# Reading an Acidic Patch and a Loop Phenylalanine on a BLUF Protein

A phenylalanine sits in a surface loop of this target, with a cluster of acidic side chains nearby. A binder that lands here meets two kinds of chemistry at once: a greasy aromatic ring and a concentration of negative charge. The target is a BLUF domain-containing protein from Alphaproteobacteria; BLUF domains are known as flavin-binding sensors of blue light. The binder is a nanobody, a single antibody domain that makes contact mainly through three loops, CDR1, CDR2 and CDR3.

The structures and the outcomes here are all computed: a structure prediction model's confidence in the interface stood in for binding, and nothing was measured in the lab.

Target sequence: MSVYRAIYSSRPFGFDSNTLSSILIHAKHANPKVGITGALICREDVYLQLLEGPEDAVKTAIERIRRDDRHVEFQLHVEHVVPARLFGKWAMLHDPAVTWIWSRSEVADDAVERTTPDEVTGFFLSLRDKMDAPGSEMND

Starting nanobody: DVQLQASGGGSVQAGGSLRLSCVASQNISDFKTMGWYRQVPGSQRERVALIYKSKTSYAGSVEGRFTISRDNAKNSIYLQMNNLKPEDSAVYYCRARYRRAYWGQGTQVTVSS

Here is the predicted structure of the unmutated complex.
Amino acid sequence: MSVYRAIYSSRPFGFDSNTLSSILIHAKHANPKVGITGALICREDVYLQLLEGPEDAVKTAIERIRRDDRHVEFQLHVEHVVPARLFGKWAMLHDPAVTWIWSRSEVADDAVERTTPDEVTGFFLSLRDKMDAPGSEMND
Amino acid sequence: DVQLQASGGGSVQAGGSLRLSCVASQNISDFKTMGWYRQVPGSQRERVALIYKSKTSYAGSVEGRFTISRDNAKNSIYLQMNNLKPEDSAVYYCRARYRRAYWGQGTQVTVSS
Repeated sequence: MSVYRAIYSSRPFGFDSNTLSSILIHAKHANPKVGITGALICREDVYLQLLEGPEDAVKTAIERIRRDDRHVEFQLHVEHVVPARLFGKWAMLHDPAVTWIWSRSEVADDAVERTTPDEVTGFFLSLRDKMDAPGSEMND
Repeated sequence: DVQLQASGGGSVQAGGSLRLSCVASQNISDFKTMGWYRQVPGSQRERVALIYKSKTSYAGSVEGRFTISRDNAKNSIYLQMNNLKPEDSAVYYCRARYRRAYWGQGTQVTVSS
């Protein structure tokens, strides 16, 4: 079976630690049941998430996420079939985005929204490579 | 294009209050989000408050002291700033997103100790 990938961005709304914890707890429990894996890159002012899995499952998750009013300014950057998962080992890898490509001013002025599909995929490739670096735990 | 006109800044002593206003050139019910950001020279522009539908969200440093509101009839949003502190001194910008982000010109807030 081929893998369906979606990548979206959005802005936290009603943001606090309880909101982020709720998103991560839900993903940890729900994603394995429907075969979804992925990664969440987050900061106070931006979410960037990759989801991979069966097409129907990913599309259903994206529509649930789009309707969630705990974030705003949802934009789908990537949605297509891919030959393999980038994050098959994680129900949802969390990256707190301590170092960022965009400044807070740039994010406020739509820098994330103007990012091309290749650029946004590249951010997740860099995250994946960081997790595979020497001295990191590697999963088979 | 969307035009946003921000006003209401000024100088106050710590513990004082100010009310900022932002008037839009088109019907604000068309925007997905509106809000206030602030910037100190040499720093990044930072989110202060957002409003989306009937819900509001605040930076932790201003929660309980600042209140964002909107008045669709006047095409305006407001920021009521109470119990002001010297660290609230900044240029304040209103932002609205229609198809892209639009910004008002800044209004200076200066809080003296």

Residues are counted straight along each chain, not by an antibody numbering scheme.

The phenylalanine is the target's F13. In the starting model, the binder's L50, Y52, K55 and S57, all in CDR2, lay against it, and K55 also formed a salt bridge with the target's D69. In CDR3, the binder's R95 and R97 both made salt bridges with the target's E73 and D110. T33 in CDR1 touched V72 and E73, while framework residues such as Q44 and R47 added hydrogen bonds at the edges.

Each variant below was made from the running best at that point.

## 1. R97T + R100K

Both mutations fell in CDR3, one replacing an arginine with a small polar residue, the other swapping arginine for lysine. Predicted affinity decreased sharply, and the starting design remained the running best. R97 had lain along the target's E73 and E113 and formed salt bridges with E73 and D110, while R100 only grazed D110. The variant's placement was too uncertain to read new contacts. Threonine carries no charge, so the loss of R97's pairing with the acids probably contributed.

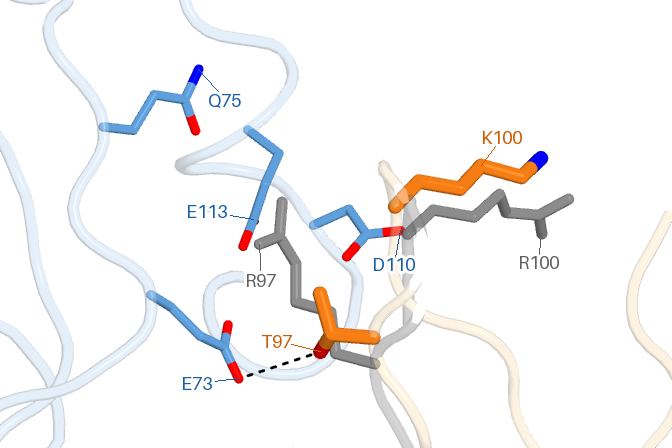
Close-up of R97T + R100K, with the old side chains in gray, the new ones in orange and the target's E73, Q75, D110 and E113 in blue. Only one of the repeated predictions is pictured each time, with dashes for its possible hydrogen bonds; only those that persist from model to model count as bonds in the text.

## 2. Y52T + S57T + R95Y + A101G

This variant changed two CDR2 positions and two in CDR3. It was much less likely to bind, by the model, and was not carried forward. Before the change, Y52 covered the target's F13 and V72, and S57 hydrogen-bonded to the backbone of G14. R95 bridged E73 and D110, and A101 made a backbone hydrogen bond to D110. No reliable arrangement emerged afterwards. Tyrosine cannot replace arginine's positive charge, a likely part of the problem, though four mutations together hide their separate shares.

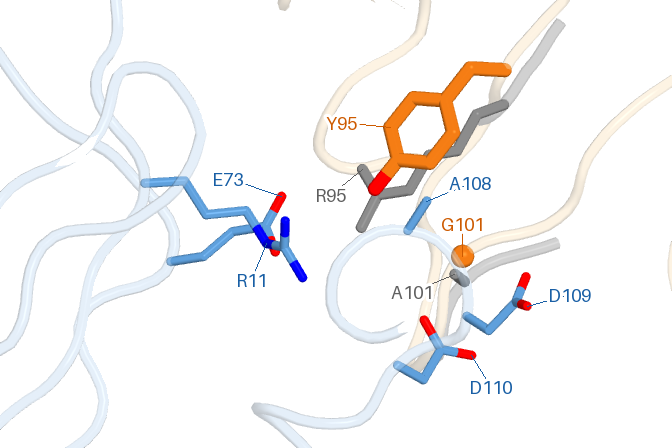
Close-up of R95Y + A101G from this variant, with the target's R11, E73, A108, D109 and D110.

## 3. Y52F + R97F + R100P + A101M

Here CDR2 lost only a hydroxyl group, at Y52, while three CDR3 positions became phenylalanine, proline and methionine. The predicted effect was strongly negative, so the starting design still led. R97 had again been the residue with the most to lose: its salt bridges with the target's E73 and D110 cannot be made by phenylalanine. That missing charge is a plausible reason, but the variant's contacts could not be trusted, and none of the four mutations was tested alone.

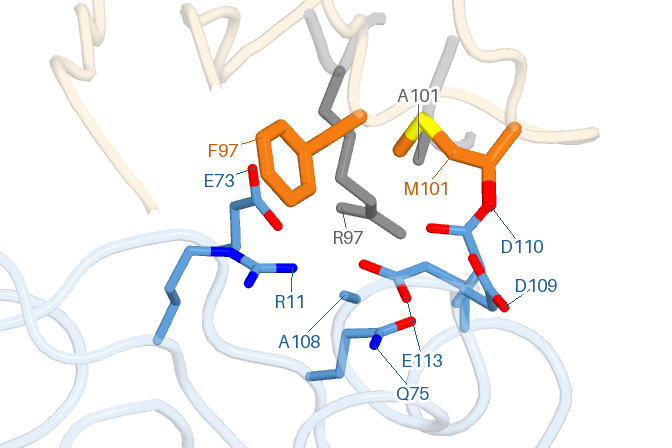
Close-up of R97F + A101M from this variant, with the target's R11, E73, Q75, A108, D109, D110 and E113.

## 4. I51L + R97L

One mutation exchanged similar greasy residues in CDR2; the other put leucine in place of a CDR3 arginine. The pair was expected to reduce affinity by a wide margin, and it was set aside. I51 had no lasting contact with the target, whereas R97 held salt bridges with E73 and D110. Leucine is uncharged, which suggests that the acids were left without a partner at this position. The new interface itself was not resolved with confidence.

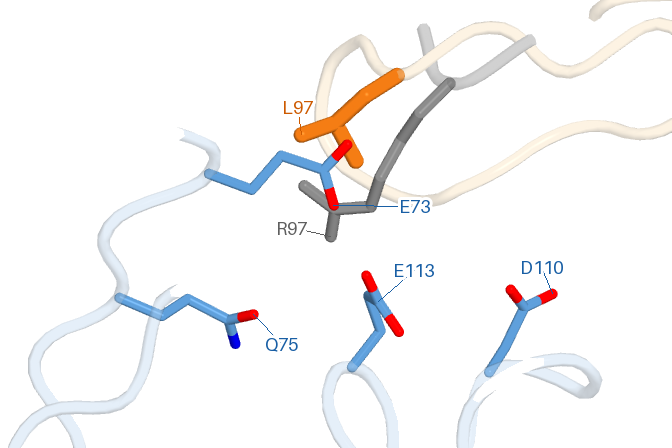
Close-up of R97L from this variant, with the target's E73, Q75, D110 and E113.

## 5. L50V + I51V + K55H + R95Y

Three neighboring CDR2 changes were joined by one in CDR3. By the model, this variant was far less likely to bind than the starting design, which stayed in front. L50 and K55 had both rested against the target's F13, K55 had also paired with D69, and R95 had bridged E73 and D110. With no dependable pose, the losses cannot be divided up. Removing the arginine's charge at position 95 is a reasonable suspect, alongside the weaker charge of histidine at 55.

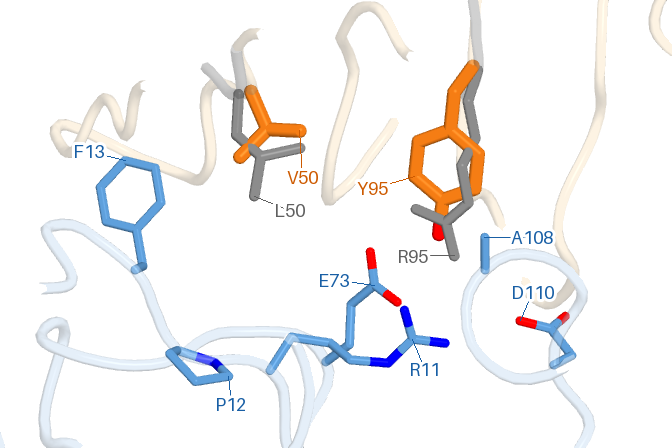
Close-up of R95Y + L50V, laid onto the earlier design's pose, with the target's R11, P12, F13, E73, A108 and D110.

## 6. R95H

This single CDR3 mutation tested position 95 by itself. Predicted affinity decreased, clearly though less drastically than in the earlier variants, and the running best did not change. R95 had formed salt bridges with the target's E73 and D110 and a hydrogen bond to the backbone of A108, despite sitting near the positively charged R11. H95 kept only a faint contact with A108. Histidine is smaller and usually less positively charged, so it was probably a poorer partner for the acids.

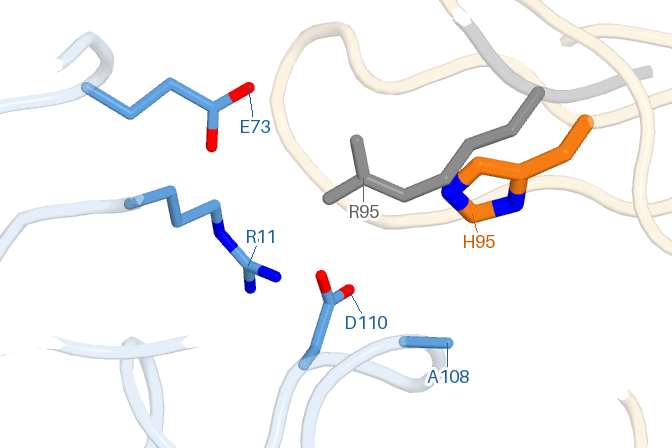
Close-up of R95H, with the target's R11, E73, A108 and D110.

## 7. T33S + I51V

Both mutations were conservative: threonine to serine in CDR1 and isoleucine to valine in CDR2. The variant was more likely to bind, by the model, and became the running best. S33 kept its predecessor's contacts with the target's V72 and hydrogen bond to E73, while V51 gained a light touch on F13. Nearby, S57's hydrogen bond moved from the backbone of G14 to that of F13. These differences are too small to explain the improvement, and the two mutations were not separated.

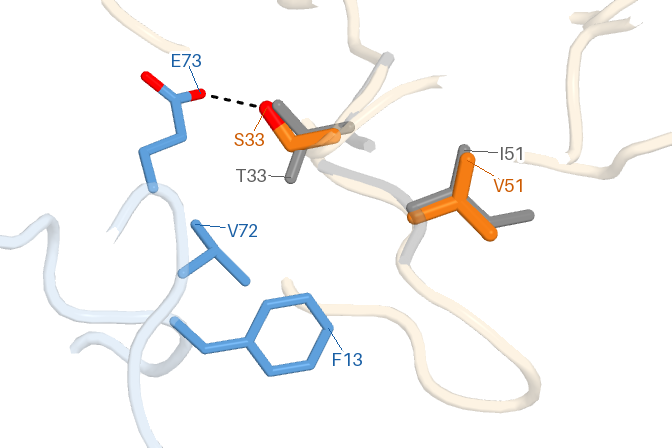
Close-up of T33S + I51V, with the target's F13, V72 and E73.

## 8. R95K + R97E

Starting now from the improved design, this variant kept a positive charge at position 95 but reversed it at 97. It was expected to reduce affinity severely and was dropped. R97 had been bridging the target's E73, D110 and E113. Glutamate would bring negative charge towards those acids, so repulsion is a sensible inference. Lysine's own effect at 95 remains unknown, because the two changes came together and no trustworthy interface was predicted.

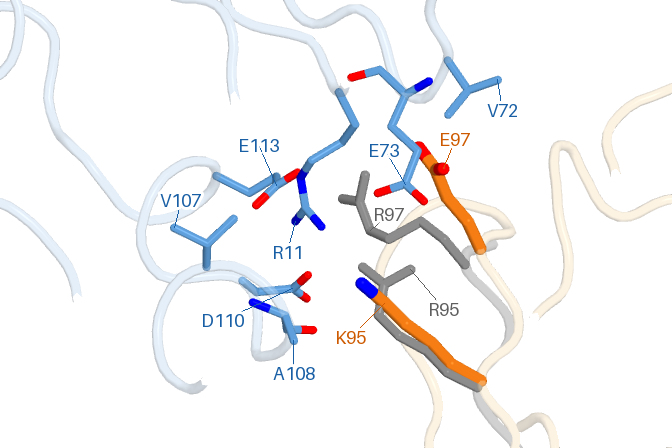
Close-up of R97E + R95K, laid onto the earlier design's pose, with the target's R11, V72, E73, V107, A108, D110 and E113.

## 9. S33L + Y52K + R95I + R100T

These four mutations spanned all three CDRs. The predicted effect was strongly negative, leaving the design from the seventh variant as the running best. S33 had hydrogen-bonded to the target's E73, Y52 had covered F13 and V72, and R95 had bridged E73 and D110. Isoleucine offers no charge for those acids, and leucine cannot make serine's side-chain hydrogen bond. Either loss may have mattered, but the model settled on no clear pose that could show which.

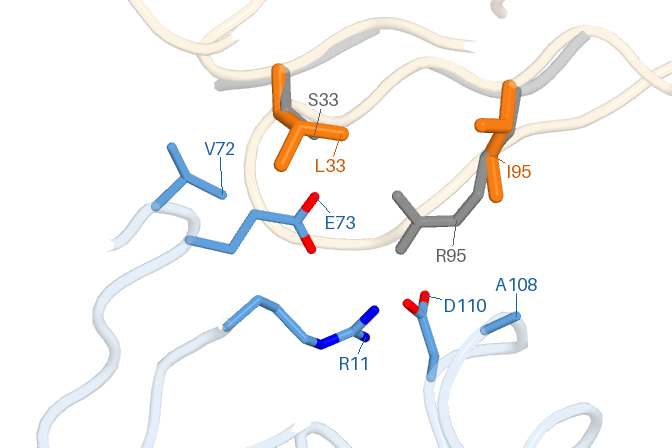
Close-up of R95I + S33L, laid onto the earlier design's pose, with the target's R11, V72, E73, A108 and D110.

## 10. K55R + R97F

One mutation preserved a positive charge in CDR2; the other replaced a charged CDR3 residue with an aromatic one. Predicted affinity fell far below that of the running best, which was retained. This time the contacts could be read. R55 still lay against the target's F13 but exchanged the salt bridge with D69 for a hydrogen bond to its backbone. F97 rested on E73 and Q75, without R97's three salt bridges. The likeliest cost was that lost charge pairing, which the aromatic contact did not make up for.

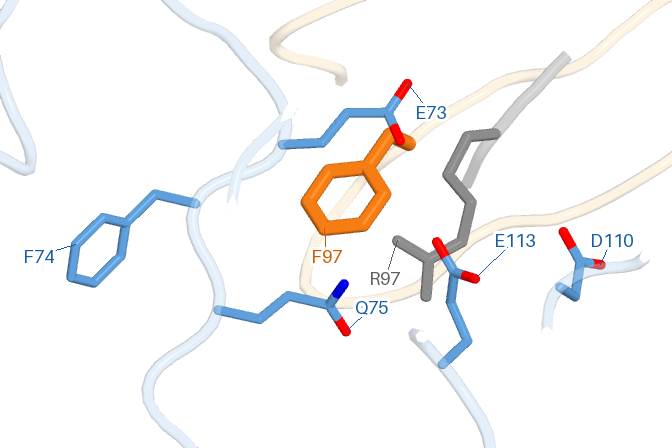
Close-up of R97F from this variant, with the target's E73, F74, Q75, D110 and E113.

## 11. S57N + R97W + Y98L + A101R

CDR2 received an asparagine, while CDR3 exchanged one arginine for tryptophan and gained another four positions along. Predicted affinity increased, and this variant became the running best. W97 settled against the target's E73 and Q75, giving up R97's salt bridges, but the new R101 paired with D110 and also touched E113. N57 stayed on F13, and L98, like Y98 before it, had no steady contact. The binder shifted slightly. R101 may have restored the positive charge lost at 97, though the four mutations were not tested apart.

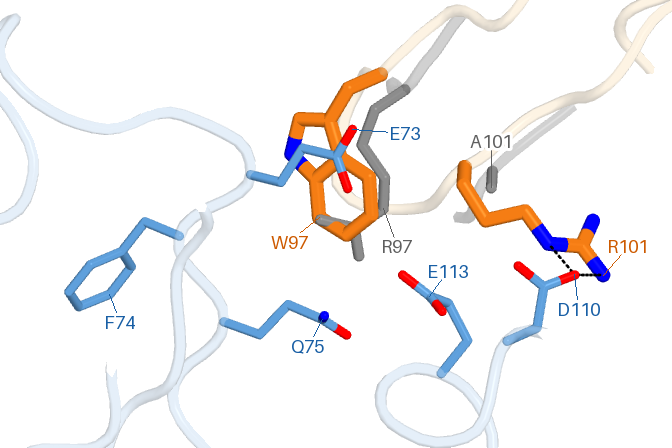
Close-up of R97W + A101R, with the old binder laid onto the new pose and the target's E73, F74, Q75, D110 and E113.

## 12. L50G + R95K

This pair removed a greasy CDR2 side chain and replaced a CDR3 arginine with lysine. The variant was much less likely to bind, by the model, and the running best held its place. L50 had covered the target's F13 and V72, while R95 had bridged E73, D110 and E113. Glycine has no side chain with which to cover F13, a probable weakness. Lysine keeps the positive charge, so charge loss cannot be the explanation at 95; without a clear pose, its role stays open.

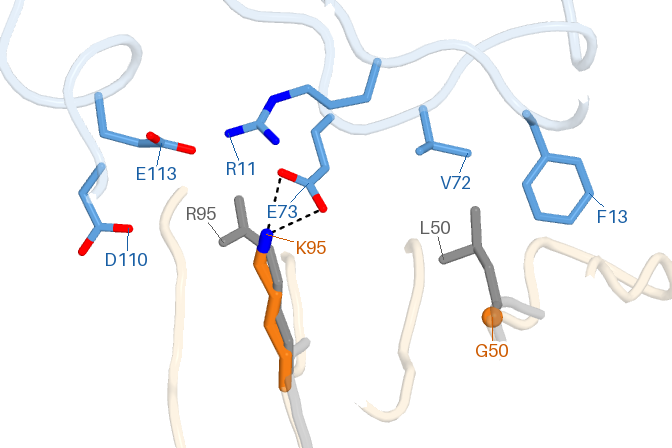
Close-up of R95K + L50G, with the target's R11, F13, V72, E73, D110 and E113.

## 13. S33N + K55L + R95T + R101Y

Changes in all three CDRs removed three positive charges from the binder. They were expected to reduce affinity greatly, and the variant went no further. The modelled binder adopted a different pose. N33 now met the target's R11, P12 and F13, L55 had only slight contact with F13 and V72, and T95 had no steady partner. Y101 reached G14 and E44 rather than D110. Losing several charge pairs at once probably weakened the original placement.

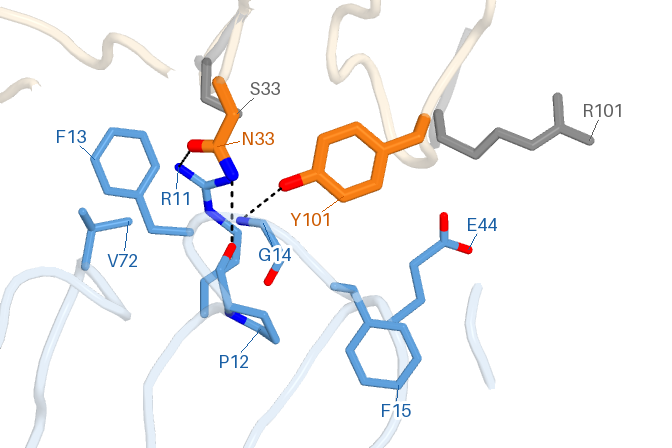
Close-up of R101Y + S33N, with the old binder laid onto the new pose and the target's R11, P12, F13, G14, F15, E44 and V72.

## 14. S33T + N57S + W97R + R101A

This variant restored the starting residues at four positions. Predicted affinity decreased, a clear but not extreme loss, so the running best survived. R97 regained its salt bridges with the target's E73, D110 and E113, and T33 its hydrogen bond to E73. In return, R101's pairing with D110 disappeared, leaving A101 with a backbone hydrogen bond there. L50 also lost contact with V72, and Y52 with D69. The contacts show a trade, but not why its balance was unfavorable.

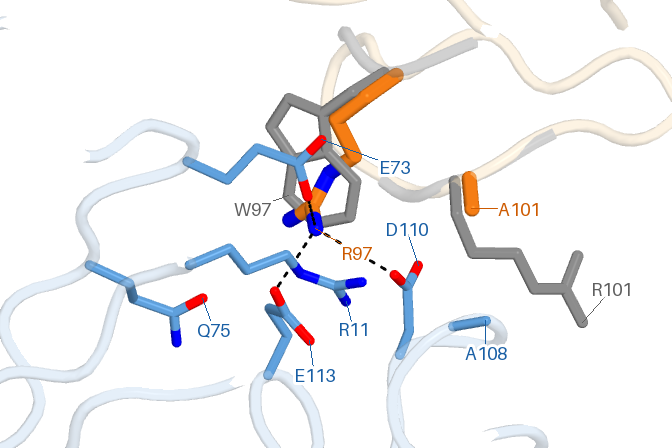
Close-up of W97R + R101A, with the old binder laid onto the new pose and the target's R11, E73, Q75, A108, D110 and E113.

## 15. K53Y + R101Y

Two positively charged residues, one in CDR2 and one in CDR3, became tyrosines. The predicted effect was heavily negative, and neither mutation was kept. K53 had hydrogen-bonded to the backbone of the target's R67, while R101 had paired with D110 and rested against E113. Neutral tyrosine cannot form R101's salt bridge, which may account for part of the drop. The resulting interface was too uncertain to show whether K53 mattered as much.

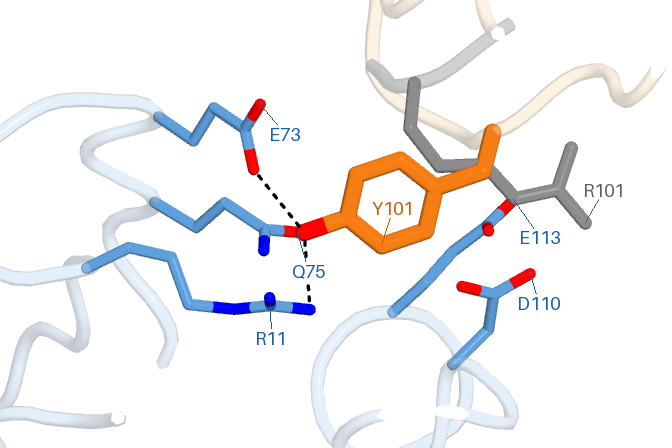
Close-up of R101Y from this variant, with the target's R11, E73, Q75, D110 and E113.

## 16. Y52H

This lone CDR2 mutation replaced tyrosine with histidine, a smaller ring that is more polar. The model expected it to enhance affinity, and it became the running best. H52 kept contact with the target's F13, D69 and V72 and added a hydrogen bond to D69. Next to it, K53 formed a salt bridge with D69, while K55 lost its own. The extra polar contact with an acid is a likely benefit, since the aromatic coverage was retained.

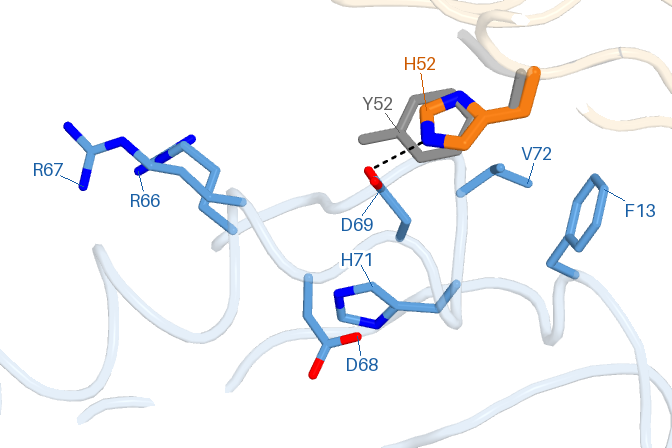
Close-up of Y52H, with the target's F13, R66, R67, D68, D69, H71 and V72.

## The final design

The last variant was the best overall, with predicted affinity far above that of the starting design. It carries T33S + I51V + Y52H + S57N + R97W + Y98L + A101R.

Final nanobody: DVQLQASGGGSVQAGGSLRLSCVASQNISDFKSMGWYRQVPGSQRERVALVHKSKTNYAGSVEGRFTISRDNAKNSIYLQMNNLKPEDSAVYYCRAWLRRRYWGQGTQVTVSS

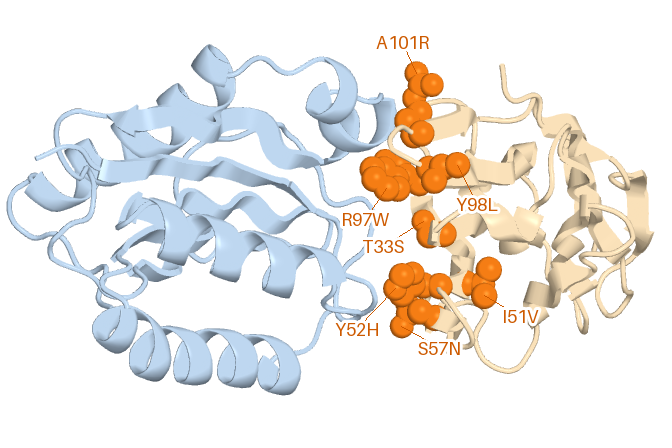
The whole final complex, with the target in pale blue, the binder in pale orange and the side chains that differ from the start shown as orange spheres.

## What this target wants from a binder

The predictions favor a binder that covers the target's F13 and V72 with CDR2 while meeting its acids with well-placed positive charge. Position 50 suits a greasy side chain: leucine was never improved upon, although its replacements were always tested in company. Position 52 favors an aromatic ring that can also engage D69, and histidine's gain there was seen in isolation. A lysine at 53 or 55 can pair with D69, but their separate value is unproven.

In CDR3, arginine at 95 is the steadiest lesson. Every replacement did worse, including histidine alone, and the two variants with lysine suggest that charge by itself may not be enough, although each carried another change.

Positions 97 and 101 are best considered together. Arginine at 97 can serve the acidic patch, but tryptophan there did well when arginine at 101 supplied a salt bridge to D110. An uncharged residue at 97 without that compensation fared badly, as did glutamate. Serine at 33 and asparagine at 57 belong to the best design, but their individual contributions remain unclear. Above all, the predictions advise against stripping positive charge from CDR3 or placing negative charge beside E73, D110 and E113.